# Nanobody variants against a CENP-V/GFA domain protein

The starting design is a nanobody (VHH) that sits on its target, a CENP-V/GFA domain-containing protein from Gammaproteobacteria, mainly through CDR2 and CDR3.

Target sequence: MTLRCDCGNLEVTAPLPEQVTACNCGICRRYAALWAYYAPGEVTLRVGEAGVALWQRGDREIEFVRCARCGCVSHYRTLSGDPEPLIALNTRLAEPALAGVPVRQADNAWR

Starting design: QVQLVESGGGVVQPGRSLRLSCAASGFTFSVLTMGWYRQAPGKQRELVARIFSSSGSRNYADSVKGRFTISRDNSKNTMYLQMNSLKPEDTAVYYCAAREIDPHLRLYNHWGQGTQVTVSS

Here is the predicted structure of the unmutated complex.
Amino acid sequence: MTLRCDCGNLEVTAPLPEQVTACNCGICRRYAALWAYYAPGEVTLRVGEAGVALWQRGDREIEFVRCARCGCVSHYRTLSGDPEPLIALNTRLAEPALAGVPVRQADNAWR
Amino acid sequence: QVQLVESGGGVVQPGRSLRLSCAASGFTFSVLTMGWYRQAPGKQRELVARIFSSSGSRNYADSVKGRFTISRDNSKNTMYLQMNSLKPEDTAVYYCAAREIDPHLRLYNHWGQGTQVTVSS
């Protein structure tokens, strides 16, 4: 599976997921993201010359990463020092778009 | 509330096998991983195996690679650890674990009560 931002500055490669998660909390709804979760070693990230922008909110235990040029949110990740590092990939950026992958709905009532 | 209930521990001879089960319920947020940890007397708790909820990828500690297999049965909401070729060094309390992230982007670590595995001659 390959994810690309709109301008091509970010490229992410990872195994095809068995399912993706649609979360309806405030930030996930605004990003319209479909998350798939990976160990950092399973993911290859290429960052072009435009670089990335970072965002942390809420309890600030993870950080969102987006293309600094076109703004596409490619992933979020655990912060340095987390005992169980992970990366969540935004599969909305998949090329070609994922087909036939089940979507799990995560209903967060306190959005 | 999240509940993780382990079963299948016991006393076995070296070279034998055991299968641990973890019955899981009560998740309300996004489940990121489930896994098994172990703690031997006088040692720190260590990761044995984990499975990622969306990718299905599995990670194993080097000490158990090729001998232990993590799996899940979604129809039963149950995770398993198949432990083959058991060694005395595998003696520990084994804990089922899960990780969630909530809407305020806080990470929660959930633990079961543990099940004892003893490998002795």

Each chain is numbered sequentially, without an antibody numbering scheme. All structures are predicted, and every effect reflects a computed rating of the interface rather than a measurement.

In CDR2, Phe52 through Ser55 lie against target Glu18, Gln19 and the stretch from Ala36 to Ala39. In CDR3, Ile101, Leu105 and Leu107 gather around target Ile62, while Arg99 forms a salt bridge with target Asp82. Each mutant is built on and compared with the template, the best design up to that point.

1. H104G removes the side chain of a CDR3 histidine whose backbone hydrogen-bonds to that of target Asp59. Predicted affinity is essentially unchanged, and the template stays. Gly104 only grazes target Arg57, Gly58 and Asp59, while binder Arg106 gains a salt bridge to Asp59, which may offset the lost bond.

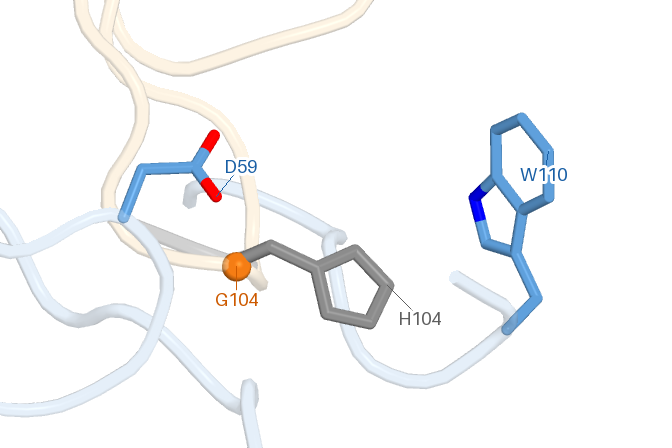
H104G beside target Asp59 and Trp110, with the old side chain in gray, the new in orange and target residues in blue. Throughout, dashed lines are the polar contacts of just the one model drawn; some don't hold up in repeat predictions, and the text doesn't count them.

2. S54T adds a methyl group in CDR2, where Ser54 rests on target Gln19, Ala36 and Tyr37 and bonds to the backbone of Glu18, Gln19 and Tyr37. The mutant ranks better and becomes the template. Thr54 keeps these contacts and also reaches target Val20, so the gain plausibly comes from extra packing with the hydroxyl preserved.

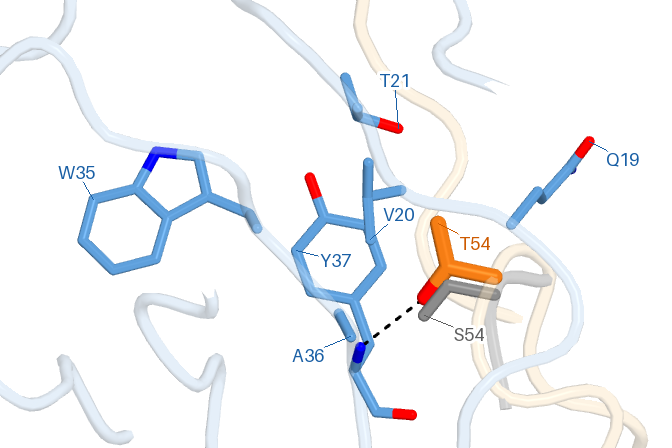
S54T among target Gln19, Val20, Ala36 and Tyr37.

3. L107Y puts an aromatic ring in place of a CDR3 leucine that lies against target Glu61 and Ile62 and bonds to Glu61 through its backbone. Predicted affinity decreases sharply, so Leu107 stays. The complex cannot be modelled reliably, which leaves crowding by the larger ring as only a guess.

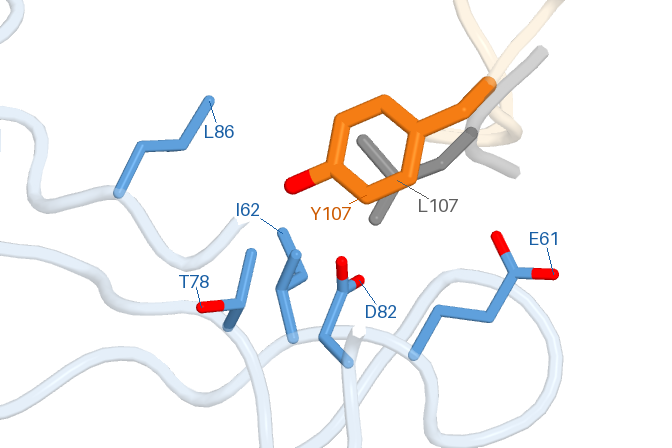
L107Y near target Glu61, Ile62, Thr78 and Leu86.

4. T54L/S55K changes both Thr54, nestled against target Gln19, Val20, Ala36 and Tyr37, and Ser55, which touches target Tyr38 and bonds to the Tyr37 backbone. The pair ranks far worse and is dropped. No dependable binding arrangement emerges. Both swaps trade a small hydroxyl side chain for a bulkier one close to the target backbone, and either could be responsible.

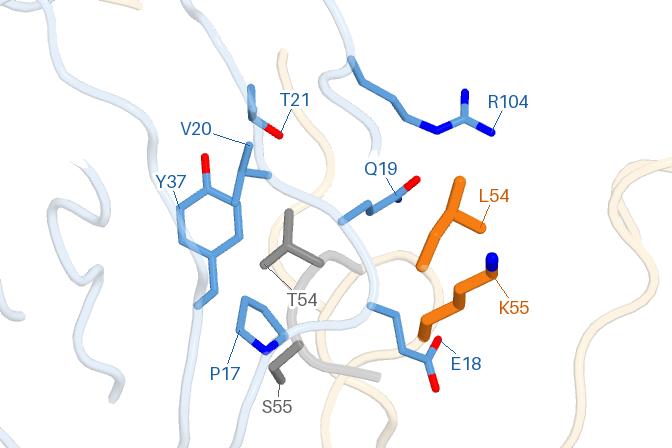
T54L/S55K laid onto the template's pose, with target Glu18, Gln19, Val20 and Tyr37.

5. L107N replaces the leucine on target Glu61 and Ile62 with a polar residue of similar size. Predicted affinity decreases, and the template is retained. Asn107 hardly reaches Glu61, and binder Ile101 also loses its contact with Ile62. Taken with the tyrosine result, this suggests that the site favors both leucine's nonpolar character and its shape.

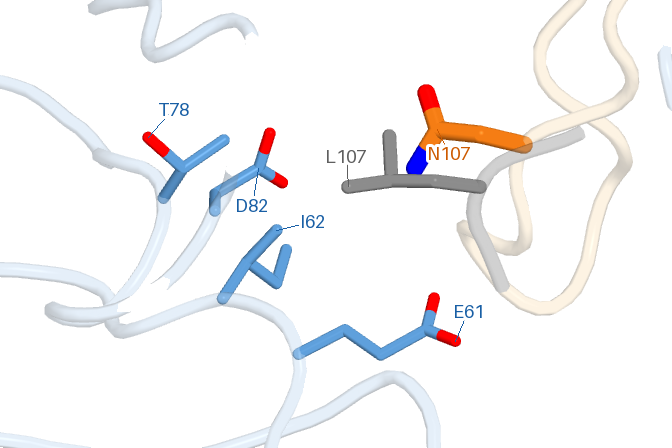
L107N with target Glu61, Ile62, Thr78 and Asp82.

6. R50G strips the side chain from a CDR2 arginine that, in this template, only brushes target Ala39, Glu84 and Pro85. The result is a large decrease in predicted affinity, and Arg50 is kept. There is no trustworthy pose, and such light contacts do not explain the loss. Arginine may complement the acidic Glu84, or glycine may loosen the base of CDR2.

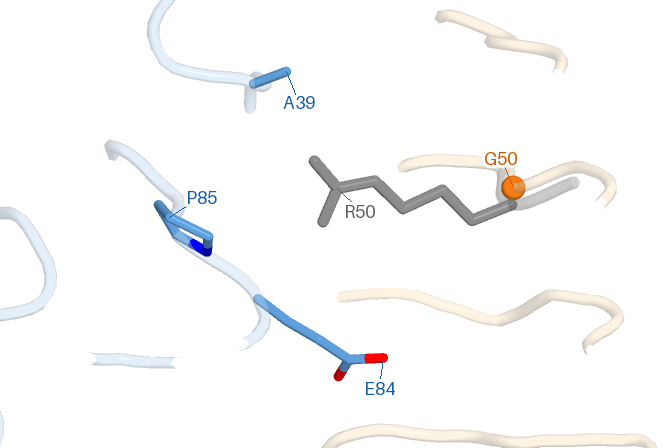
R50G facing target Ala39, Glu84 and Pro85.

7. T54S/I101P trims the threonine that reaches target Val20 and replaces the CDR3 isoleucine resting on target Ile62 and Tyr76. This mutant ranks worse and is set aside. The nanobody shifts, Ser54 lacks the contacts with target Gln19 and Val20, and Pro101 merely skims target Tyr37 and Tyr76. Undoing the gain of mutant 2 probably contributes, and the lost hydrophobic packing at 101 may add to it.

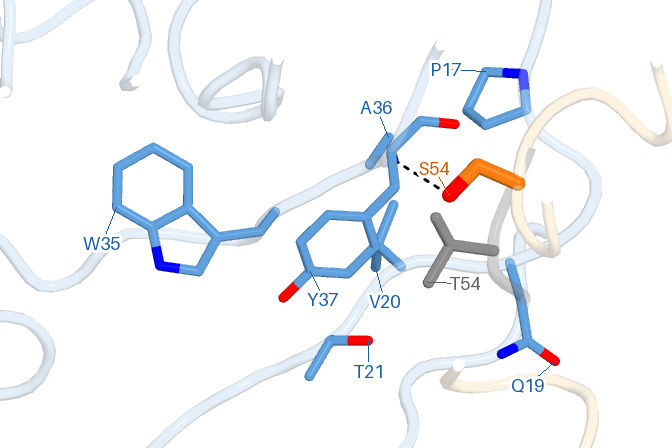
The T54S swap among target Gln19, Val20, Ala36 and Tyr37.

8. S30V/R106S alters CDR1 Ser30, in faint contact with target Thr21, Tyr37, Ala106 and Asn108, and CDR3 Arg106, which lies along target Asp59 and Glu61. Predicted affinity increases, and both swaps enter the template. Val30 packs against target Tyr37 and Asn108, Ser106 hydrogen-bonds to Asp59, and the backbone of binder Ile101 gains a bond to Asn108. Added packing and new hydrogen bonds could both help, so neither swap can be credited alone.

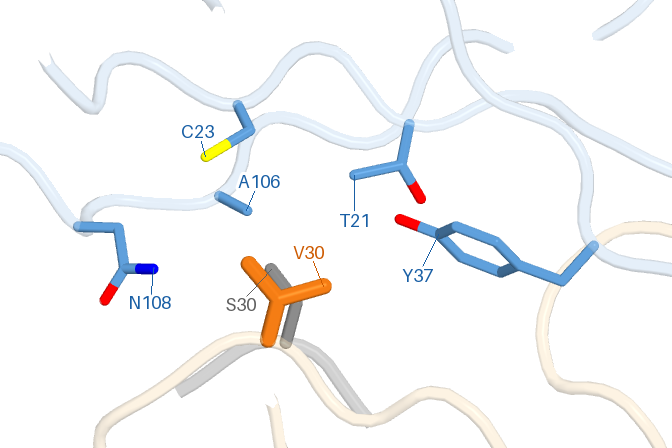
The S30V swap near target Thr21, Tyr37 and Asn108.

9. F29T shrinks a CDR1 phenylalanine that now makes only glancing contact with target Asn108. The ranking holds about level, and Phe29 remains. Thr29 is just as peripheral. Elsewhere, binder Arg72 gains a salt bridge to target Glu18, while Val30 and Ile101 lose their contacts with target Asn108. The ring appears to contribute little.

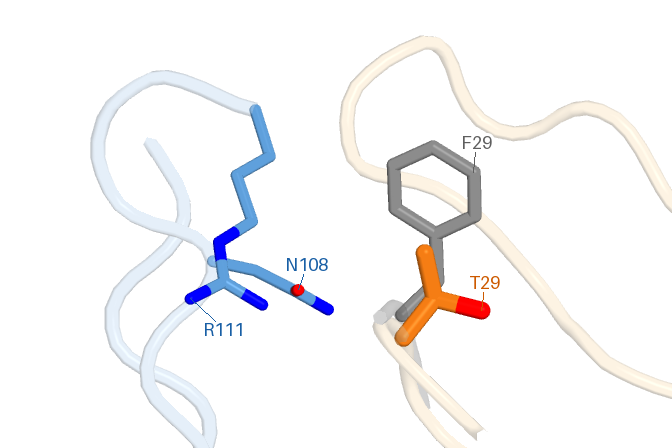
F29T next to target Asn108 and Arg111.

10. S57D introduces a carboxylate where CDR2 Ser57 hydrogen-bonds to Glu42, in a target helix. It ranks far worse and is not kept. Asp57 still touches Glu42, but two negative charges now sit where a hydrogen bond was, making repulsion the likely cause.

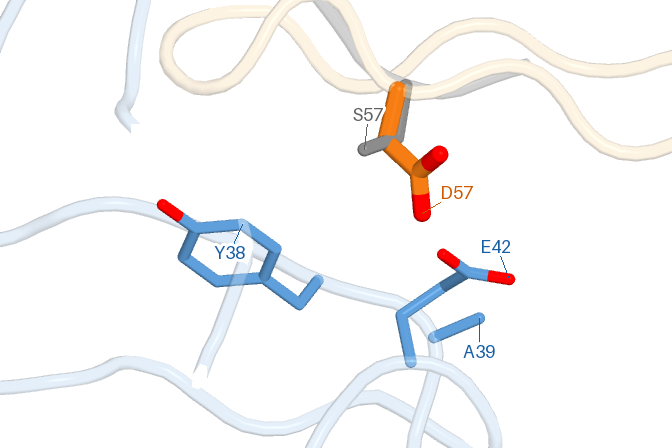
S57D with target Tyr38, Ala39 and Glu42.

11. P103D/S106R replaces the CDR3 proline lying on target Asn108 and the serine bonded to target Asp59. Predicted affinity stays about the same, as does the choice of template. Asp103 has only marginal contact with target Cys25 and Arg57, while Arg106 forms a salt bridge with Asp59. The swaps may each be neutral, or the salt bridge may balance the lost Asn108 contacts.

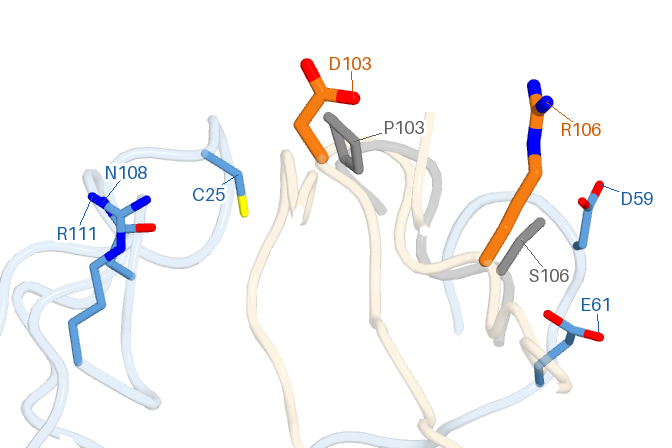
P103D/S106R near target Cys25, Asp59, Glu61 and Asn108.

12. T54V exchanges hydroxyl for methyl on the threonine that touches target Gln19, Val20 and Ala36 and bonds to the backbone of target Tyr37. Predicted affinity decreases steeply, and the swap is discarded. The prediction gives no reliable placement. Since valine has nearly the shape of threonine, the hydroxyl and its hydrogen bonding are probably what this position needs.

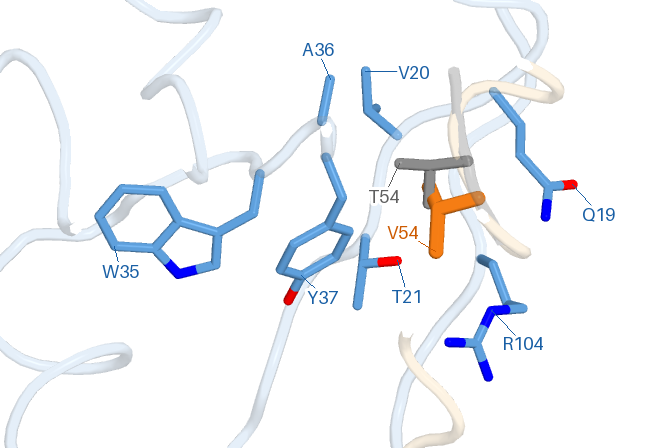
T54V among target Gln19, Val20, Thr21 and Tyr37.

13. R50F substitutes an aromatic ring for the arginine, which in the current template hydrogen-bonds to the backbone of target Pro85. The mutant ranks far worse, leaving Arg50 in place. Phe50 finds no lasting contact with the target, although binder Thr33 gains a bond to target Glu84. As both glycine and phenylalanine fare badly, arginine's charge or hydrogen bonding seems to matter more than its bulk.

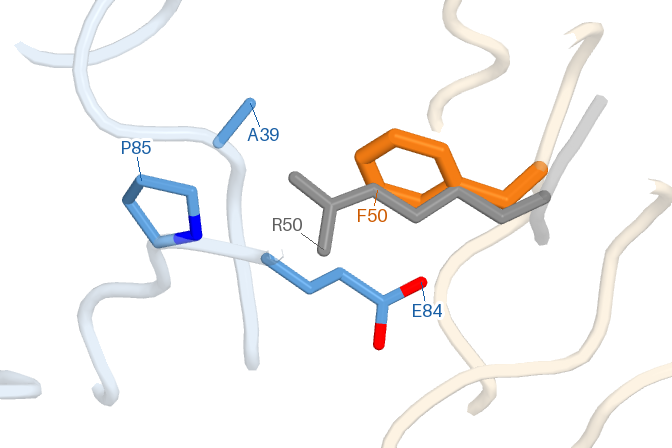
R50F facing target Ala39, Glu84 and Pro85.

14. T54S, this time alone and on a template carrying Val30 and Ser106, removes the methyl from the threonine lying against target Gln19, Val20, Ala36 and Tyr37. Predicted affinity increases, making this the template. Ser54 keeps that packing but bonds to target Thr21 instead of the Tyr37 backbone, which now pairs with the backbone of binder Ser53. The order seen in mutant 2 is reversed, suggesting that the choice between serine and threonine depends on how the other loops seat CDR2.

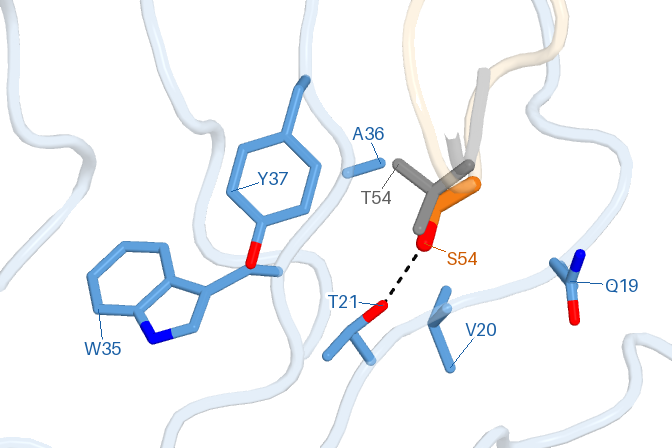
T54S with target Gln19, Val20, Thr21 and Tyr37.

15. L105F enlarges the CDR3 leucine tucked among target Ile27, Arg57, Ile62 and Phe64. A large decrease in predicted affinity follows, and Leu105 stays. Phe105 keeps those neighbors and adds target Cys25, but binder Ser53 loses its hold on target Tyr37, and the binder's own framework Tyr37 stops packing against target Glu84. The ring may fit only at the expense of contacts elsewhere.

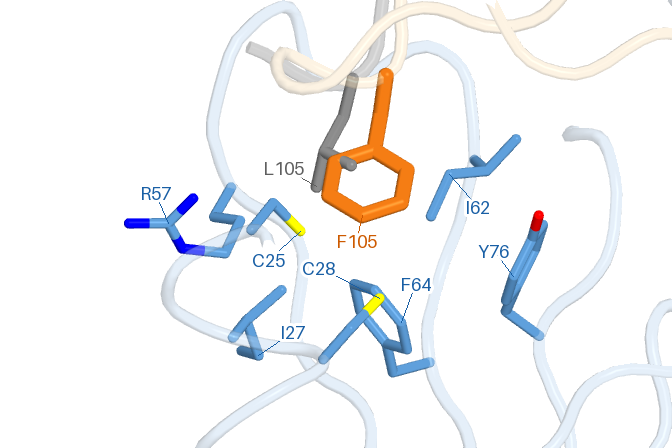
L105F among target Cys25, Ile27, Arg57, Ile62 and Phe64.

16. S54E/L107R puts charged residues in place of the serine bonded to target Thr21 and the leucine on target Glu61 and Ile62. This combination ranks far worse and is rejected. No pose is firm enough to interpret. Glutamate may be too large for position 54 and arginine too long or polar for 107, but their effects cannot be separated.

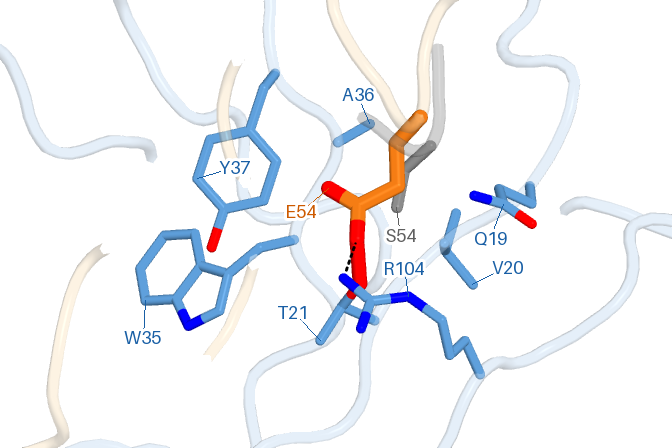
The S54E swap near target Gln19, Thr21, Tyr37 and Arg104.

The best design overall is mutant 14, which ranks far better than the start. With position 54 back to serine, it differs from the start only by S30V/R106S.

Final design: QVQLVESGGGVVQPGRSLRLSCAASGFTFVVLTMGWYRQAPGKQRELVARIFSSSGSRNYADSVKGRFTISRDNSKNTMYLQMNSLKPEDTAVYYCAAREIDPHLSLYNHWGQGTQVTVSS

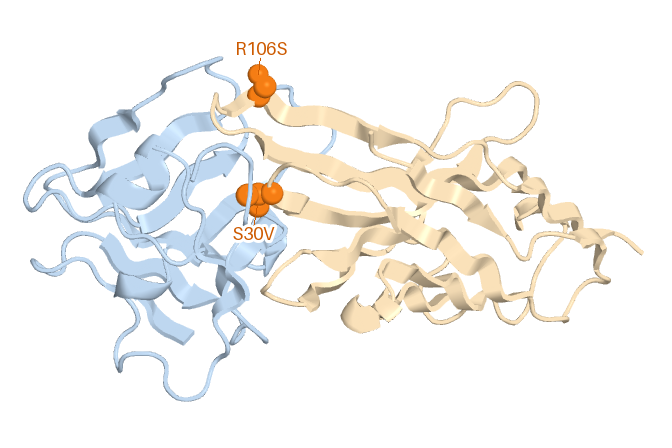
The final complex, with the target in pale blue, the binder in pale orange and the changed side chains, Val30 and Ser106, as orange spheres.

In CDR2, the predictions favor a small hydroxyl side chain at 54, where the loop hydrogen-bonds to the target backbone; serine leads threonine once Val30 and Ser106 are present. They also favor arginine at 50, near target Glu84 and Pro85, and a neutral hydrogen-bonding serine at 57, opposite target Glu42. In CDR3, they favor leucine at both 105 and 107, around target Ile62. Val30 and Ser106 help as a pair, while binder positions 29 and 104 tolerate the swaps tried. Binder Leu32, Tyr37, Phe52, Ser55, Arg99 and Ile101 also carry the modelled interface, though none is varied alone.

The predictions argue against losing the hydroxyl at 54, removing the arginine at 50, placing an acid at 57, putting aromatic rings at 105 or 107, and making 107 polar.